Interviewer: The target is a plastocyanin-like domain-containing protein from Actinomycetes: MGELTSIGYNGQPLRPPFRPVSPPEPVLVDLTALFPREPHRTGRYHPHGLQMHKVVNGTLSCWGLCEQGDWWGLVTYDISYGPKRKAVTHWVPAWTLKRT

The starting nanobody, numbered sequentially along its chain, is: QVQLQESGGGLVQAGGSLRLSCAASGTIDSIWYMGWYRQAPGKERELVAGIDSRGTAYYADSVKSRFTISRDNAKNTVYLQMNSLKPEDTAVYYCAAYTERDPGKRYWGQGTQVTVSS

Predicted structure:
Amino acid sequence: MGELTSIGYNGQPLRPPFRPVSPPEPVLVDLTALFPREPHRTGRYHPHGLQMHKVVNGTLSCWGLCEQGDWWGLVTYDISYGPKRKAVTHWVPAWTLKRT
Amino acid sequence: QVQLQESGGGLVQAGGSLRLSCAASGTIDSIWYMGWYRQAPGKERELVAGIDSRGTAYYADSVKSRFTISRDNAKNTVYLQMNSLKPEDTAVYYCAAYTERDPGKRYWGQGTQVTVSS
């Protein structure tokens, strides 16, 4: 069904697009880069709101190339809201991640 | 500030077992992840096993099924049970802790030598 390999410009096979990270490792996820605030916003601070405009700790489980040839990381991190936390797992651009 | 103290290293014959301990002290309520790394001569330090604040354990493929990481929250101590040891497991083992309070801050122990003879 899905083909994970193809041929590059020079007739050479392209590298496999996914590299598992084993074990999943600690990483910083810059949510301010992922979810930038709109310019010129005037909203009031809410201490129990979604905690989105932060750099958060997460775990990285896989690197992957997107269809444009850019690297992404598969990460899991928590978003806090009020007294609760919920884990999010999704692919993010590699440049939003920092290794520690 | 977090301080980490490893113990339990030593010399063991292939096929044997060791249990490493890492006791954490200081401002430990913000630790969200603790892990064991190892470094063999001439190689880069590599993450071997980790455990997060939810209790989820993670393992490198090379040690999966042979090593078990666990945590005793009452003692603020993380353990690495190493079974079926092989000469290639020979390395200095380091405990590391990651805090929510200082994102990106990683605290290290001084390391404990594990030597597996054939």

Designer: All the structures and outcomes here are model predictions, untested by experiment.

Interviewer: Up, down or flat: predicted binding after Y59->H in the binder's CDR2?

Designer: Flat. Tyrosine only grazes the target's S22 and P23, and histidine does the same, so little seems to be at stake. The starting design remains the parent sequence.

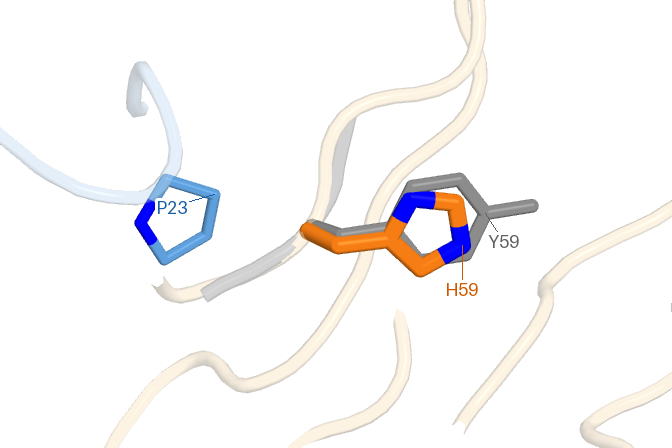
Y59->H beside target P23, with the old side chain gray, the new one orange and target residues blue. These views use one predicted model apiece and draw its polar contacts as dashes; the description keeps to bonds found in a majority of the models.

Interviewer: Briefly, Y33->W in CDR1 and predicted binding?

Designer: Impairs it. Tyrosine rests against target P26 and T59, whereas the tryptophan variant has no reliable pose. The larger ring may not fit there.

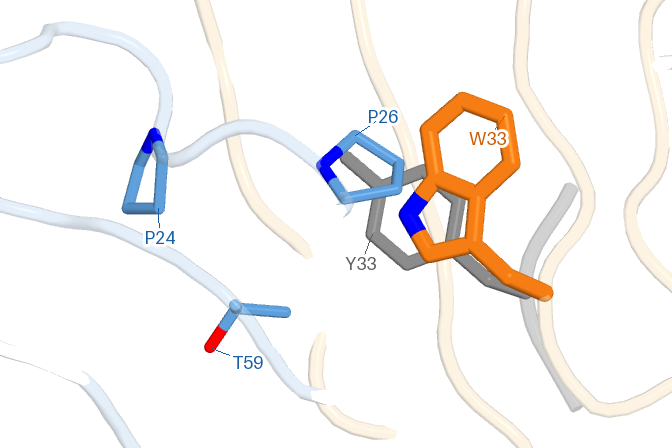
Y33->W with target P24, P26 and T59.

Interviewer: What happens to modelled affinity with W32->L, also in CDR1?

Designer: It falls. Tryptophan covers target P26, N57, G58 and T59 and hydrogen-bonds to N57. The variant's placement is uncertain, but leucine offers less surface and no side-chain donor, which could explain the loss.

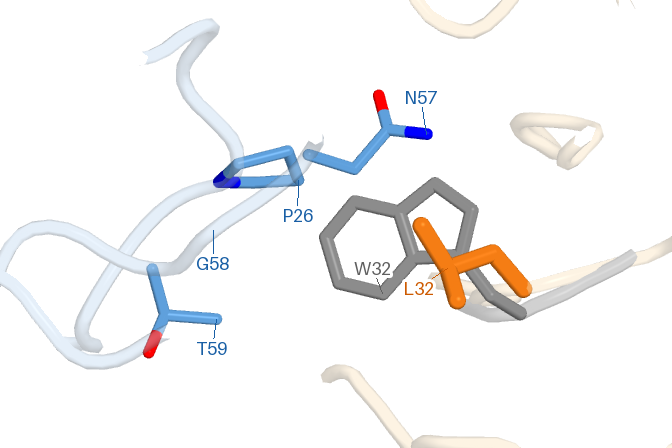
W32->L laid onto the parent's pose, with target P26, N57, G58 and T59.

Interviewer: Does Y33->T + Y58->D compromise predicted binding?

Designer: Yes. Y33 lies against target P26 and T59, and Y58, in CDR2, against target P24. Aromatic rings suit proline surfaces, and with both replaced no convincing pose emerges. The blame can't be divided between the edits.

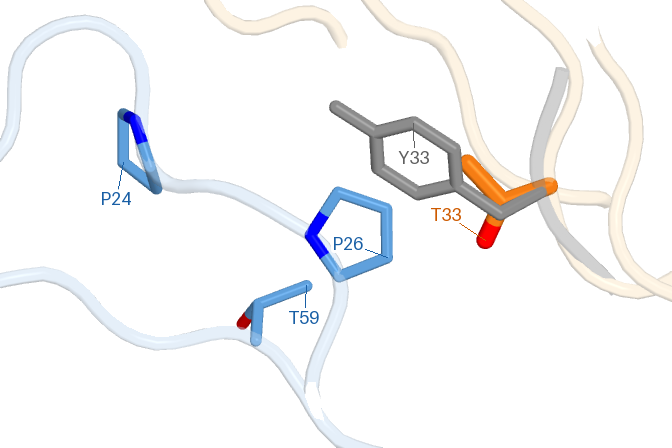
Y33->T from this variant, laid onto the parent's pose, with target P24, P26 and T59.

Interviewer: Is Y59->M expected to retain, exceed or fall short of the parent's binding?

Designer: Retain it. Methionine skims target S22 and P23 just as tyrosine does, suggesting that the ring is dispensable. The parent keeps Y59.

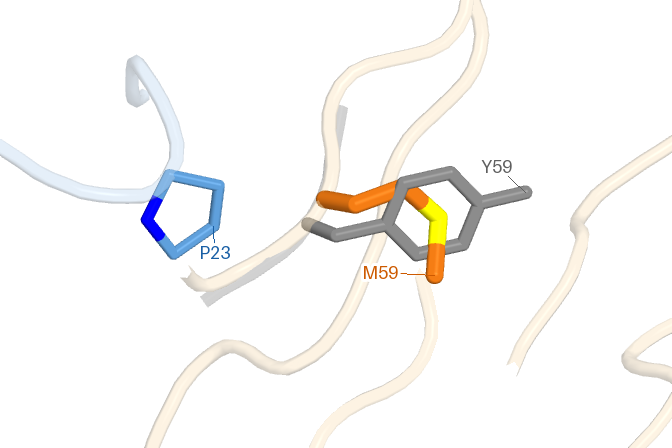
Y59->M beside target P23.

Interviewer: Suppose R54->Y were present in CDR2. Would the model make this a poorer binder?

Designer: Yes, a poorer one. Arginine forms a salt bridge with target D78, which neutral tyrosine cannot do. That may contribute, though the variant's pose is too uncertain to inspect.

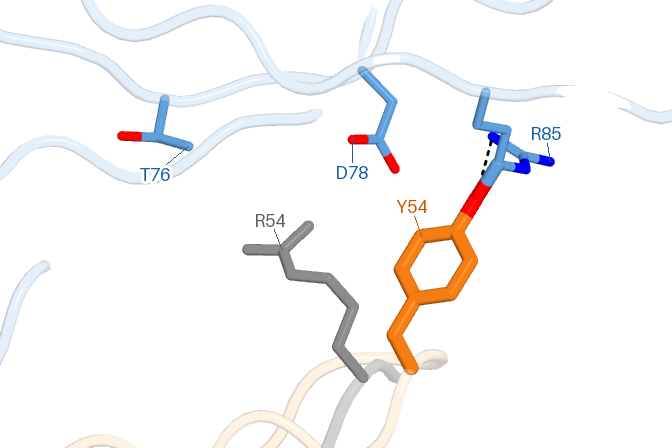
R54->Y with target T76, D78 and R85.

Interviewer: Which way does predicted binding go after Y98->S + R106->P in CDR3?

Designer: Down. In the parent, Y98 sits against target P26, and R106 hydrogen-bonds to the backbone of target T100. Serine is small, and proline is rigid and lacks a donor, so either could be responsible. The variant has no dependable pose.

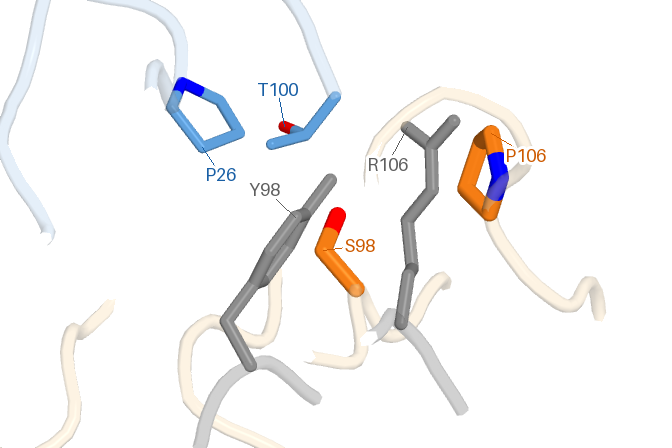
Y98->S + R106->P with target P26 and T100.

Interviewer: What does S53->R + Y59->V in CDR2 do for computed binding?

Designer: Improves it. Serine has no lasting contact, while arginine reaches toward target R85, putting like charges close together. Valine still only brushes target S22 and P23, and the binder's D61 gains packing against S22. These contacts don't clearly explain the gain or assign it to either edit. Both enter the parent sequence.

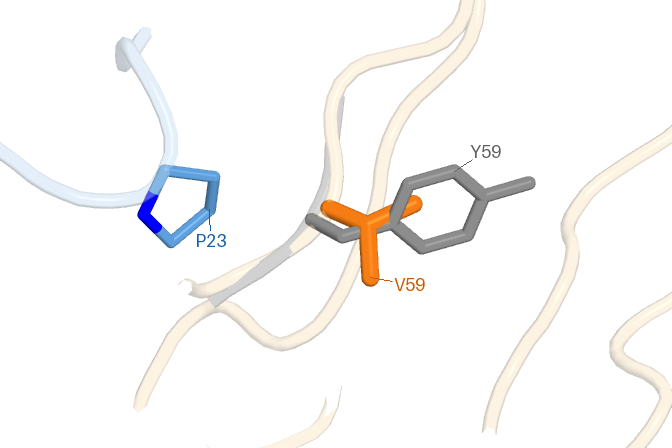
Y59->V from this variant, beside target P23.

Interviewer: What happens to predicted affinity when Y58->D is introduced alone?

Designer: It falls sharply, and the model can't settle on a pose. Tyrosine lies against target P24, and a short, charged side chain is probably a poor partner for that nonpolar ring.

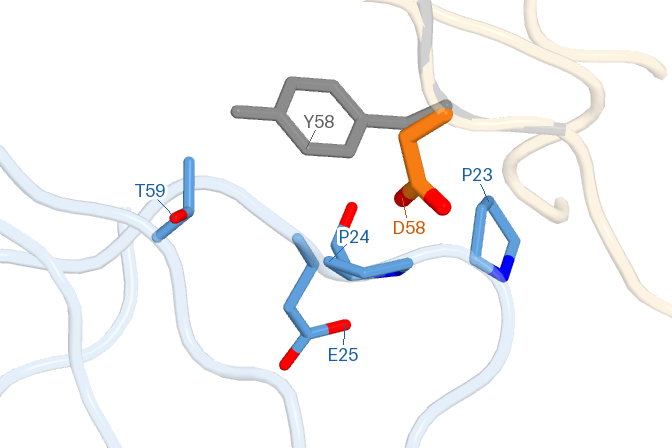
Y58->D laid onto the parent's pose, with target P23, P24, E25 and T59.

Interviewer: Does E100->D in CDR3 compromise modelled binding?

Designer: No, it's an improvement. Glutamate's salt bridge to target R85 goes, and the shorter aspartate only lightly touches target N57 and R85. Elsewhere, however, Y98 gains a hydrogen bond to target T100, T99's backbone bonds to N57, and P103 meets target V55. The loop may seat better overall. D100 is carried forward.

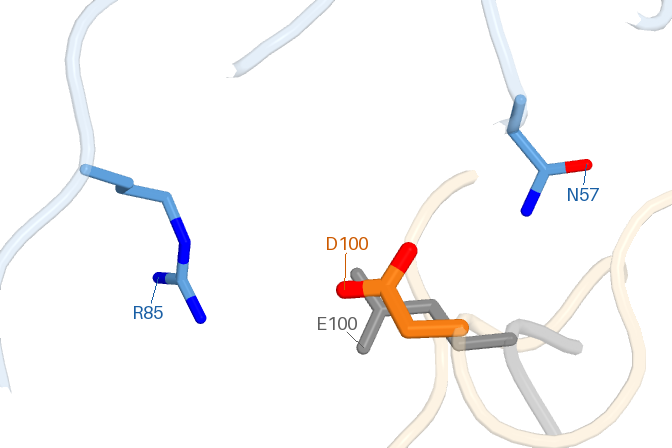
E100->D with target N57 and R85.

Interviewer: With R53->S, does predicted binding match, exceed or fall short of this parent's?

Designer: It falls short. Arginine now packs against target R85 despite their shared charge. Serine loses that contact, and the binder's P103 leaves target V55. So R53 helps in this background, perhaps because its long side chain supplies enough packing to outweigh the repulsion.

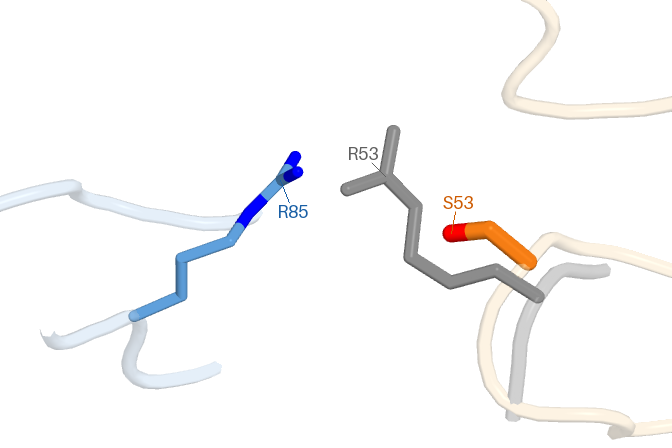
R53->S beside target R85.

Interviewer: Suppose W32->V + R53->A were present. Would you expect a poorer binder?

Designer: Yes, a far poorer one is predicted, with no trustworthy pose. Small side chains replace both the tryptophan spanning target P26, N57, G58 and T59 and the arginine against target R85. Lost surface is a plausible cause, though each edit's share is unknown.

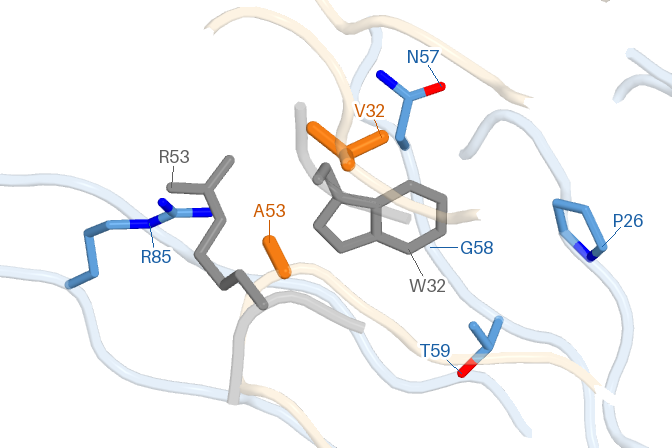
W32->V + R53->A with target P26, N57, G58, T59 and R85.

Interviewer: Up, down or flat for computed binding after R54->K?

Designer: Far down, even though lysine keeps the salt bridge to target D78. The losses lie elsewhere: R53 parts from target R85, Y58 from target T59, and Y98 loses its hydrogen bond to target T100. Positive charge alone appears insufficient, and arginine's reach or shape may help position the binder.

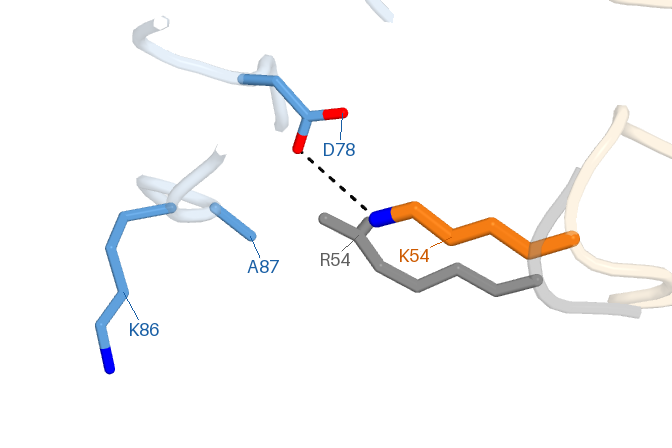
R54->K with target D78, K86 and A87.

Interviewer: Briefly, G104->S in CDR3 and predicted binding?

Designer: Impairs it greatly. Glycine's backbone hydrogen-bonds to target N57, while serine merely grazes target L28 and T100. The binder's D100 gains a bond to N57, but P103 loses target V55 and V56. Glycine may allow a backbone shape or close approach that serine hinders.

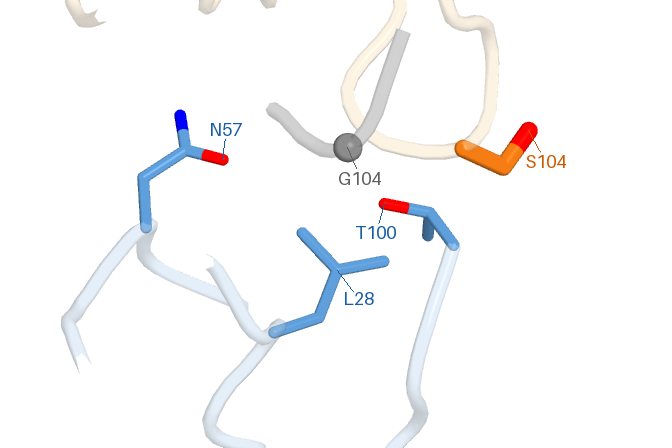
G104->S with target L28, N57 and T100.

Interviewer: What happens to modelled affinity with Y98->I?

Designer: It rises. Isoleucine keeps the packing on target P26 but gives up tyrosine's packing and hydrogen bond with target T100. The binder's R106 now packs against T100, losing its bond to that residue's backbone, and P103 leaves target V55 and V56. A compact hydrophobe may fit better, although the contacts alone don't explain the gain. I98 joins the parent sequence.

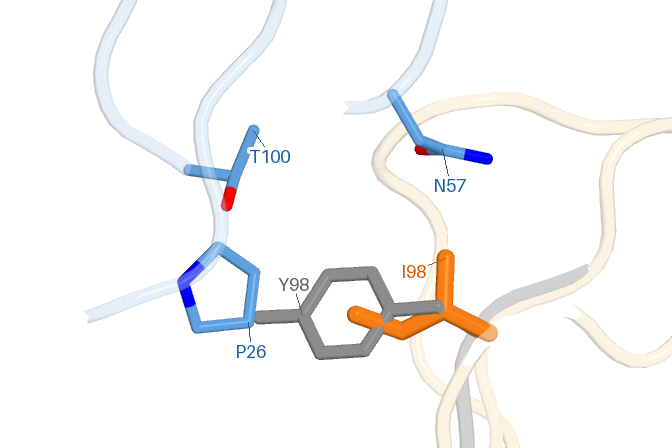
Y98->I with target P26, N57 and T100.

Interviewer: Does R53->Y compromise predicted binding?

Designer: No, it matches the parent. Tyrosine removes the like-charge pairing and both packs against and hydrogen-bonds to target D78 and R85. D100 also gains a salt bridge to R85, and R106 regains the backbone of target T100. The added contacts bring no clear advantage, so R53 stays, but either large side chain seems to serve.

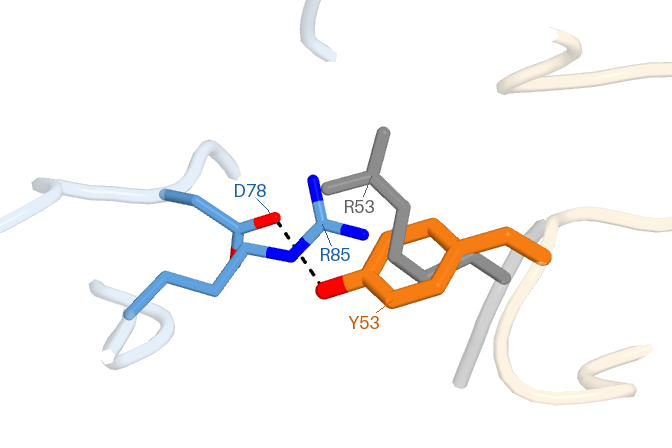
R53->Y with target D78 and R85.

Interviewer: Does R106->K retain, exceed or fall short of the parent's computed binding?

Designer: Retains it. Arginine packs against target T100 and hydrogen-bonds to it. Lysine trades the packing for a further bond to its backbone, so either long donor appears adequate. R106 stays.

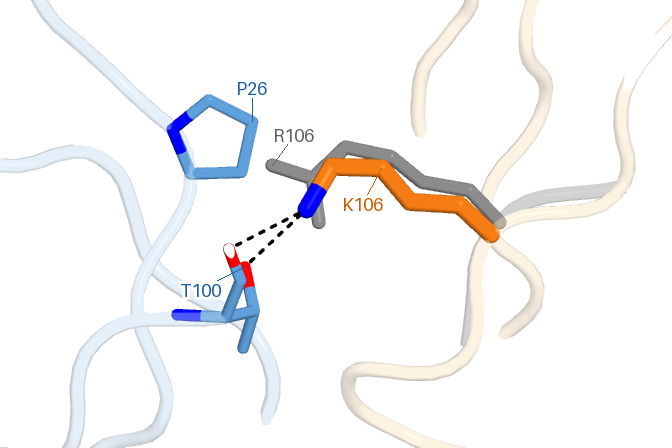
R106->K with target P26 and T100.

Interviewer: Suppose Y33->R + Y58->L were present. Would predicted binding be poorer?

Designer: Yes, much poorer. Arginine still touches target P26, but leucine meets target P23 in place of tyrosine's P24 and T59, and the framework's L47 loses target E25. Removing the rings may shift the binder along the proline-rich stretch, though neither edit is isolated.

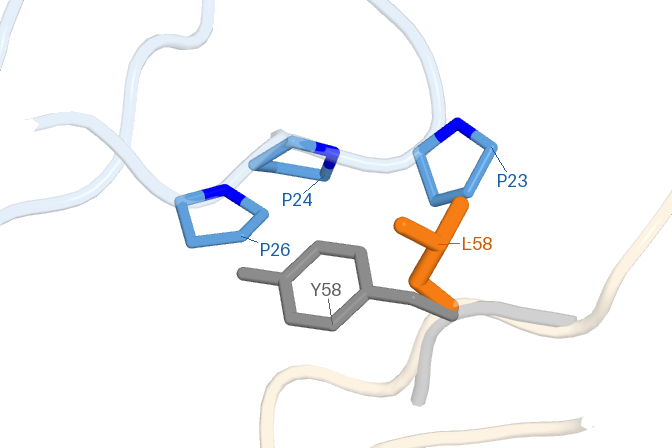
Y58->L from this variant, with the parent laid onto the new pose, beside target P23, P24 and P26.

Interviewer: Which design comes out best overall?

Designer: The one carrying S53->R + Y59->V + Y98->I + E100->D. It has a confidently modelled interface and is predicted to bind far better than the start: QVQLQESGGGLVQAGGSLRLSCAASGTIDSIWYMGWYRQAPGKERELVAGIDRRGTAYVADSVKSRFTISRDNAKNTVYLQMNSLKPEDTAVYYCAAITDRDPGKRYWGQGTQVTVSS

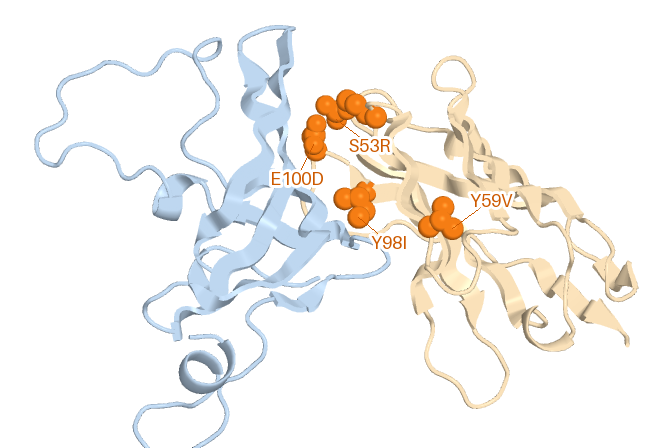
The final complex, with the target pale blue, the binder pale orange and the side chains that differ from the start as orange spheres.

Interviewer: What does this target want from a binder?

Designer: The predictions favor broad packing over its stretch from S22 to P26. The binder's W32, Y33 and I98 gather around target P26, Y58 covers target P24 and T59, and framework residues L47, A60 and D61 meet the rest. They favor tryptophan at 32, tyrosine at 33 and 58, and isoleucine over tyrosine at 98.

Target N57 takes hydrogen bonds from the binder's D100 and the backbones of T99 and G104, with aspartate preferred to glutamate at 100 and glycine to serine at 104. Binder position 53 suits a large residue, arginine or tyrosine, against target R85, and 106 suits arginine or lysine against target T100. Arginine is favored at 54, although its salt bridge to target D78 isn't a steady feature of the final model. Binder position 59 appears tolerant.

The predictions argue against shrinking W32, enlarging Y33 or putting aspartate at 58. They also caution against trusting a single contact, since a variant can keep a salt bridge and fare much worse, or lose one and improve.